The target was a DUF1176 domain-containing protein from Alphaproteobacteria, and the binder was a 116-residue nanobody.

Target sequence: MRVIPSLILTLSLATPALAQTEPPLDNTEVPSQFIDDRSSPERVVTSLYNAIDRREYLRGWSYFAPDTAPDYDTFRDGYETTEKVELRLGEVHSEGAAGSVYSLVPVALRATDADGTETVFAGCYRLTQVQPAAQDTPPFRPIQIDEGKLDPSDQPFDQAMGTCDEP

Starting nanobody: QVQLQESGGGLVQPGGSLRLSCAASGDISNLFAAGWYRQSPGKQRELVATITSSGRTDHVYSVKGRFTISRENAKNAWYLQMNSLKPEDTGVYYCHAFFRLGSFSWGQGTQVTVSS

The site comprised a target loop containing Phe64 and Pro70, helical residues including Tyr49, Phe75 and Tyr79, and strands bearing Phe121, Tyr125 and Gly148 to Leu150. The nanobody met it mainly through CDR3, its third complementarity-determining region. Numbering is sequential along each chain and follows no antibody scheme.

All structures and binding outcomes were computed, not measured. Each variant was built from and compared with the best design so far, called the reference.

## Variant 1: positions 98 and 102

Phe98→Ser/Gly102→Ala, both in CDR3, was predicted to improve binding greatly. Phe98 had rested against target Pro70, Thr74 and Phe75, whereas serine only grazed the first two. Binder Tyr37 and Phe104 now reached Pro70, suggesting that removing the ring made room for them. Ala102 kept glycine's backbone hydrogen bond to target Tyr79 and added one to Tyr125, although binder Leu101 lost its own bond to Tyr79. Alanine may also have steadied the loop, but neither replacement was tested alone. The pair became the reference.

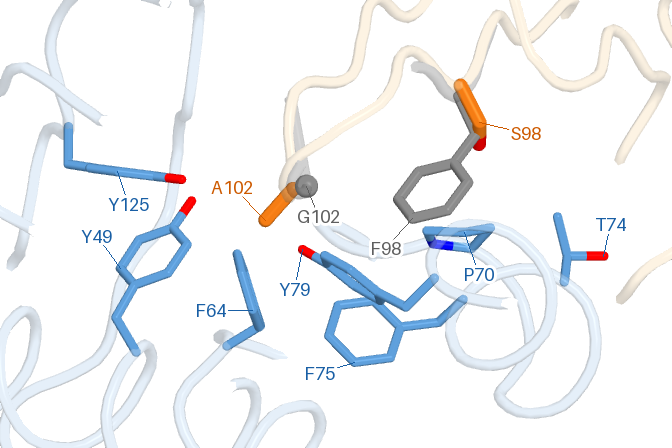
Phe98→Ser/Gly102→Ala near target Pro70, Tyr79 and Tyr125, with old side chains gray, new ones orange and target residues blue. The close-ups each come from a single predicted structure, whose polar contacts are dashed; the text counts only contacts that most of the models share.

## Variant 2: positions 32 and 101

Phe32→Asn/Leu101→Lys was predicted to be very harmful. In CDR1, Phe32 had covered target Asp77 and Gly78, while Leu101 in CDR3 lay among target Tyr79, Leu109, Ala111 and Phe121. No reliable complex emerged for the variant. Burying a charge in that largely nonpolar patch was a plausible cause, though the lost ring may have contributed.

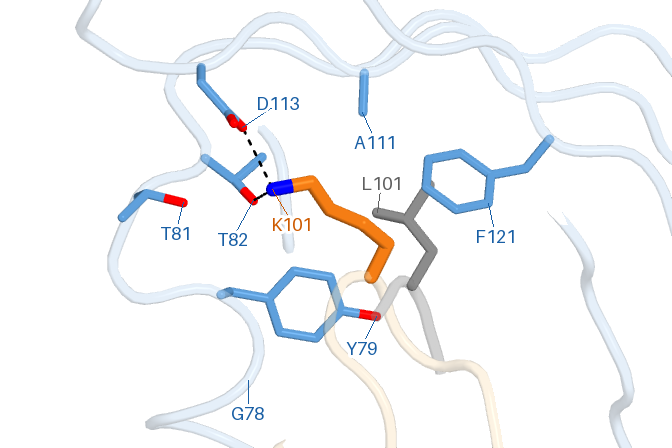
Leu101→Lys beside target Tyr79, Ala111 and Phe121.

## Variant 3: positions 101 and 102

The prediction for Leu101→Ile/Ala102→Glu was severely impaired binding. The old residues had used their backbones to hydrogen-bond with target Tyr49, Tyr79 and Tyr125; the variant could not be placed with confidence. Isoleucine branches next to the backbone and glutamate adds length and charge, so either might have disturbed this close approach.

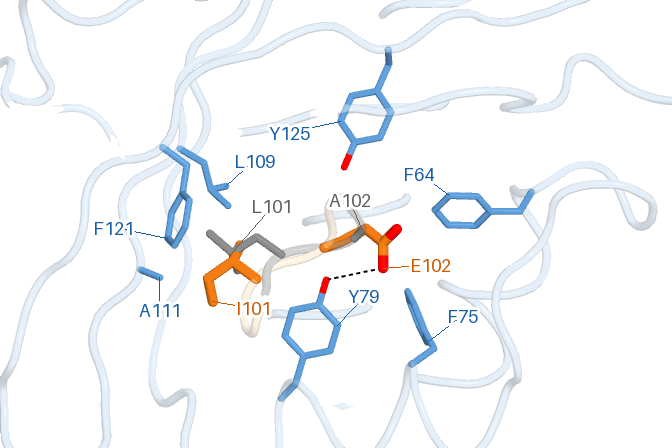
Leu101→Ile/Ala102→Glu among target Phe75, Tyr79, Phe121 and Tyr125.

## Variant 4: positions 30, 32 and 101

Asn30→Val/Phe32→Met/Leu101→Thr was predicted to be highly damaging. In CDR1, Val30 gave up asparagine's contacts with target Phe121 and Pro152, and Met32 lay against target Gly78 and Tyr79. Thr101 kept its backbone bonds but set a hydroxyl-bearing side chain by nonpolar target Phe121 and Leu150, while binder Ala102 lost its bond to target Tyr125. Any of these changes could have contributed.

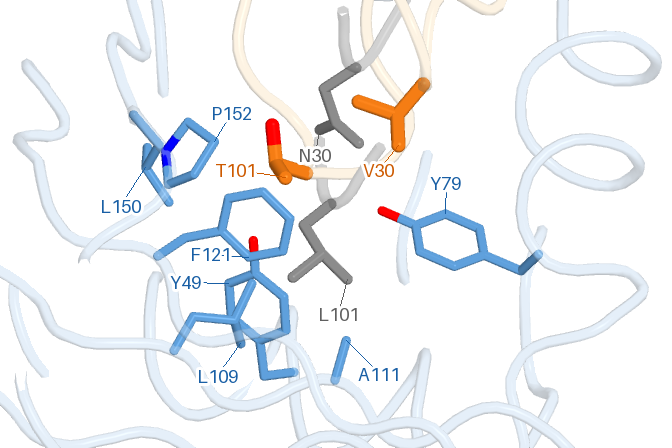
Asn30→Val/Leu101→Thr with target Phe121, Leu150 and Pro152.

## Variant 5: position 32

Phe32→His was predicted to be tolerated, leaving binding about the same. Histidine preserved the packing against target Asp77 and Gly78 and hydrogen-bonded to the backbone of Thr74 and Gly78, while binder Leu101 lost its bond to target Tyr125. New hydrogen bonds often bring little net gain because they replace bonds to water. The reference kept Phe32.

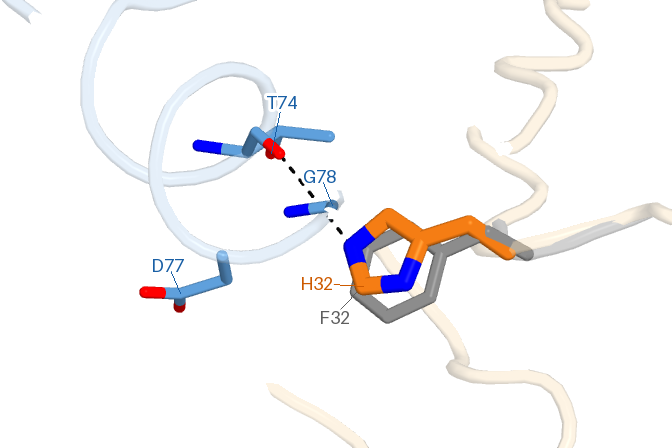
Phe32→His against target Thr74, Asp77 and Gly78.

## Variant 6: positions 98 and 101

Together, Ser98→Val/Leu101→Ser were predicted to impair binding sharply. Val98 made firmer contact with target Pro70. Ser101, however, exchanged leucine's nonpolar packing and bonds to target Tyr49 and Tyr125 for hydrogen bonds to Gly78, Thr82 and Asp113. Binder Ala102 and Phe104 also lost backbone bonds, to target Tyr125 and Gly148 respectively. The new polar partners may have drawn CDR3 out of position, although valine's share was unknown.

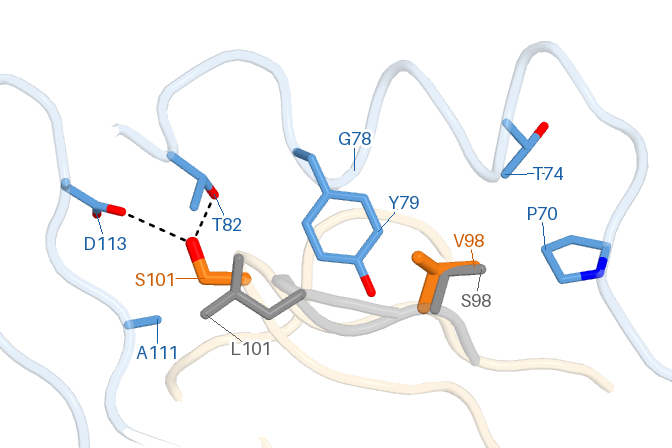
Ser98→Val/Leu101→Ser near target Pro70, Gly78, Thr82 and Asp113, with the reference overlaid on the variant.

## Variant 7: position 104

On its own, Phe104→Val was predicted to be very damaging. This CDR3 ring had nestled among target Phe64, Ala69, Pro70 and Phe75, with its backbone bonded to that of Gly148. With valine, no dependable binding mode was found. The short, branched side chain probably could not fill the same space.

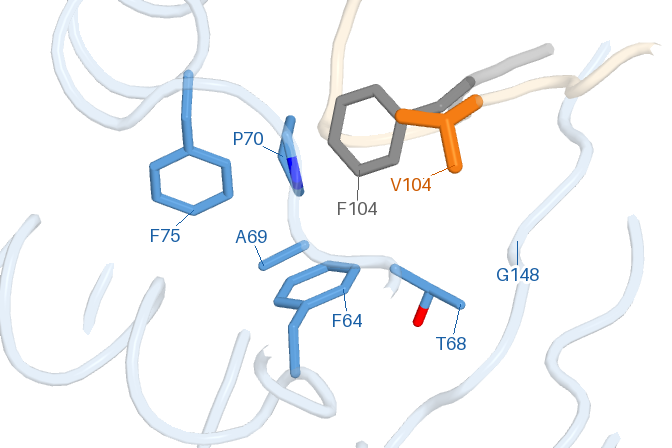
Phe104→Val with target Phe64, Ala69, Pro70 and Phe75.

## Variant 8: position 101

Leu101→Ala was predicted to be advantageous and was carried forward. Alanine relinquished target Tyr79, Leu109 and Ala111, but still touched Phe121, gained Leu150 and retained the backbone bonds to Tyr49 and Tyr125. Leucine's bulk was evidently dispensable, suggesting that backbone placement mattered more than filling the patch. Threonine had made the same contacts in variant 4, so its polarity, its branching or the accompanying replacements presumably made the difference there.

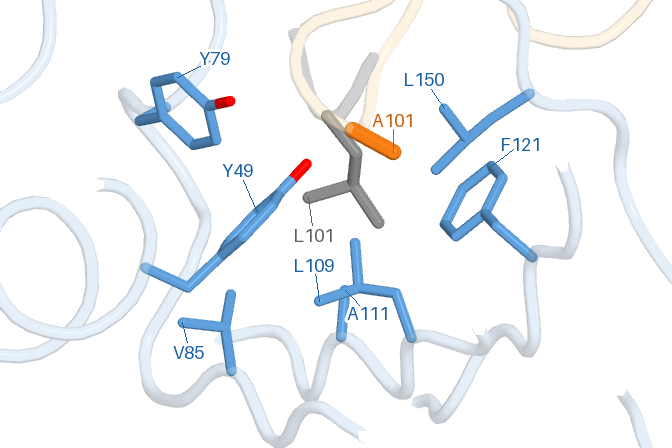
Leu101→Ala beside target Tyr49, Leu109, Phe121 and Leu150.

## Variant 9: position 102

Ala102→Phe was predicted to be harmful. The ring reached target Leu48, Tyr49, Ile52, Phe64, Phe75, Tyr79 and Tyr125. Yet the backbone bond from this position to Tyr125 disappeared, as did the one from binder Ala101 to target Tyr49. Extensive new packing apparently failed to compensate for a less well-seated backbone, and alanine stayed.

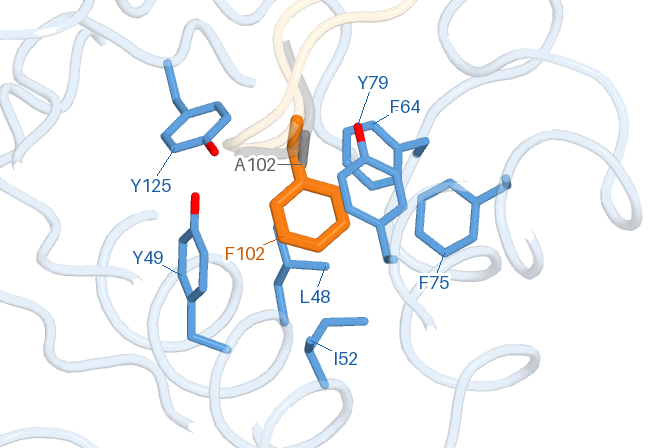
Ala102→Phe among target Tyr49, Phe64, Tyr79 and Tyr125.

## Variant 10: positions 50, 103 and 104

For Thr50→Asp/Ser103→Thr/Phe104→Leu, binding was predicted to be greatly impaired, and the binder's placement was uncertain. Thr50 in CDR2 had only brushed target Thr74, while Ser103 had hydrogen-bonded to the target backbone at Gly148 and Leu150. Losing the Phe104 ring was one possible cause; extra branching at 103 and a negative charge near target Asp77 were others.

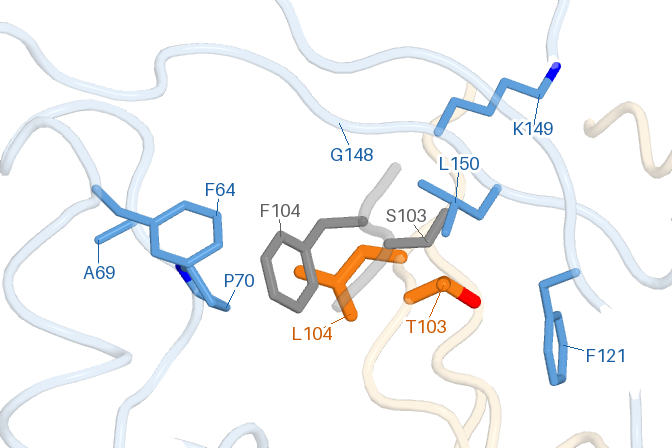
Ser103→Thr/Phe104→Leu near target Phe64, Pro70, Gly148 and Leu150.

## Variant 11: positions 30 and 104

Asn30→Ser/Phe104→Leu was predicted to be strongly damaging. It replaced the asparagine touching target Pro152 and the ring lying against target Phe64 and Phe75, and yielded no trustworthy complex. Leu104 was shared with variant 10, suggesting that hydrophobicity alone was insufficient there, although neither variant isolated it.

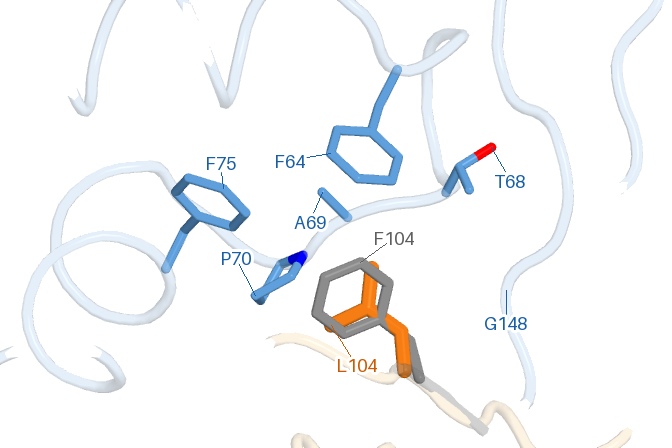
Phe104→Leu by target Phe64, Pro70 and Phe75, with the variant overlaid on the reference.

## Variant 12: positions 27, 101 and 104

The combination Asp27→Asn/Ala101→Gly/Phe104→Arg was predicted to be very harmful. Asp27 in CDR1 had made no consistent target contact, so the CDR3 replacements were likelier causes. Glycine removed the methyl group beside target Phe121 and Leu150 and added flexibility, while arginine substituted a charge for a well-packed ring. Without a reliable structure, these explanations remained tentative.

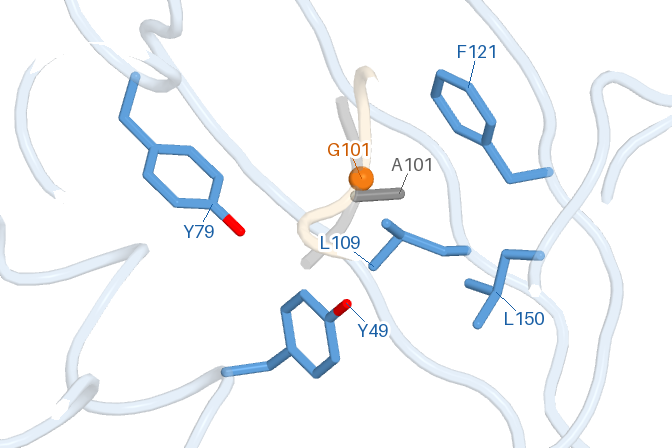
Ala101→Gly near target Tyr49, Phe121 and Leu150, with the variant superposed on the reference.

## Variant 13: positions 50, 54 and 100

Thr50→Arg/Ser54→Asp/Arg100→Lys was predicted to be helpful, and all three replacements entered the reference. Where threonine had scarcely reached the target, Arg50 packed against and hydrogen-bonded to target Thr74 and formed a salt bridge with Asp77. Position 54, also in CDR2, had no stable contact before or after. In CDR3, Lys100 stayed against target Phe121 but lost arginine's salt bridge to Asp113. A long, positive side chain reaching the acidic helix was the most plausible source of the gain, though Arg50 was never tested alone.

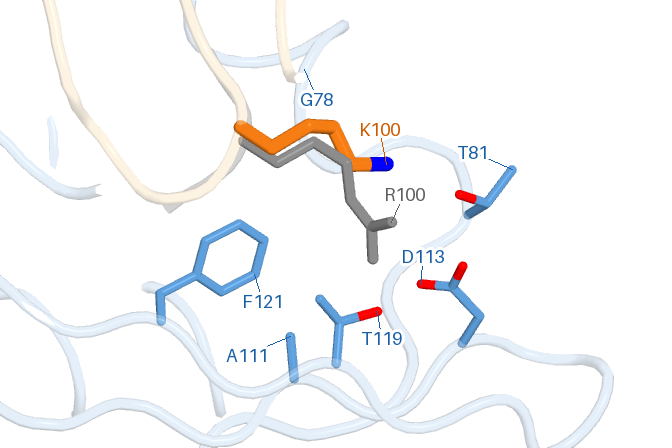
Arg100→Lys beside target Asp113 and Phe121.

## Variant 14: position 104

Phe104→Ile was predicted to impair binding severely. Isoleucine still touched target Ala69 and Pro70 but lost Phe64, Phe75 and the backbone bond to Gly148. The effects spread: binder Ala101 lost its hold on target Tyr125 and Leu150, and binder Arg50 its packing against target Thr74. The ring therefore seemed to help position the wider interface.

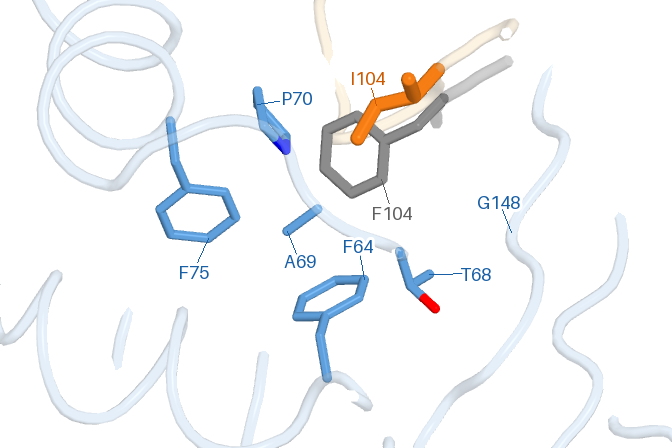
Phe104→Ile with target Phe64, Pro70, Phe75 and Gly148.

## Variant 15: positions 100 and 104

Lys100→Tyr/Phe104→Tyr was predicted to be highly damaging. The nanobody adopted a different orientation, with Tyr100 against target Lys149 instead of Phe121. Tyr104 left the phenylalanine's pocket, lay against target Tyr79 and Phe121, and hydrogen-bonded to Thr82. The pocket may have accommodated a hydroxyl poorly, but Tyr100 could also have driven the rearrangement.

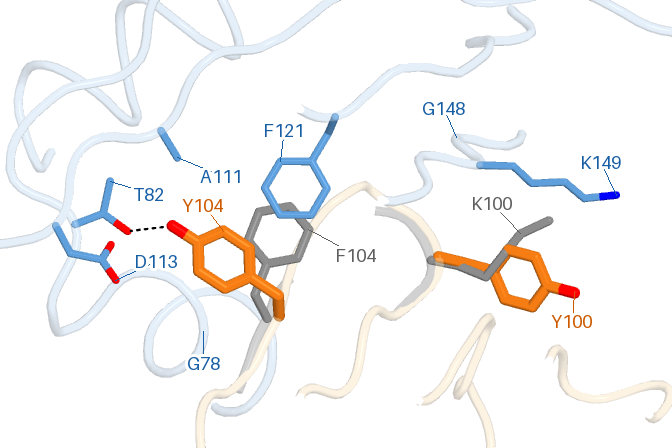
Lys100→Tyr/Phe104→Tyr near target Thr82, Phe121 and Lys149, with the reference overlaid on the variant.

## What the predictions favored

Variant 13 was the best design overall, with a confidently modelled interface and far better predicted binding than the start. It carried Thr50→Arg/Ser54→Asp/Phe98→Ser/Arg100→Lys/Leu101→Ala/Gly102→Ala.

Final nanobody: QVQLQESGGGLVQPGGSLRLSCAASGDISNLFAAGWYRQSPGKQRELVARITSDGRTDHVYSVKGRFTISRENAKNAWYLQMNSLKPEDTGVYYCHASFKAASFSWGQGTQVTVSS

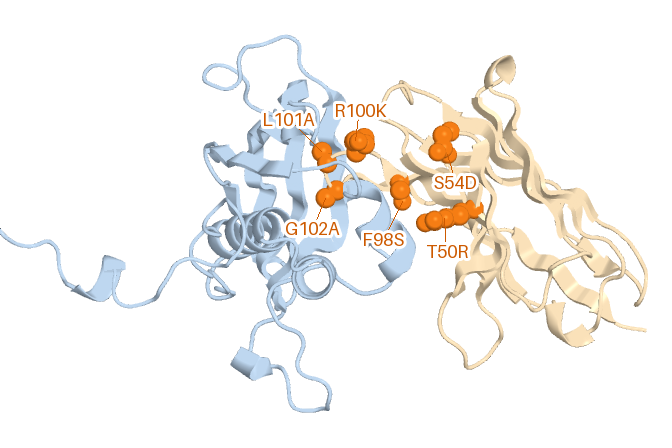
The final complex, with the target pale blue, the binder pale orange and side chains differing from the start as orange spheres.

Binder positions 101 to 104 formed the core of the interface. The predictions favored small, nonpolar alanines at 101 and 102, their backbones bonded to target Tyr49, Tyr79 and Tyr125. Ser103 linked to the target strand at Gly148 and Leu150, and position 104 called for phenylalanine against target Phe64, Pro70 and Phe75.

Around this core, a small residue at 98 and arginine at 50 were favored, each as part of a combination, while position 32 accepted phenylalanine or histidine. Binder framework residues Tyr37, Arg45 and Trp106, never varied, held the target loop from Asp67 to Asp71.

The predictions argued most strongly against replacing Phe104. They also disfavored bulk at 102 and, less certainly because other replacements were present, charge at 102 and polar residues, isoleucine or glycine at 101. Above all, they favored side chains that let CDR3 keep its backbone hydrogen bonds while seating its phenylalanine ring.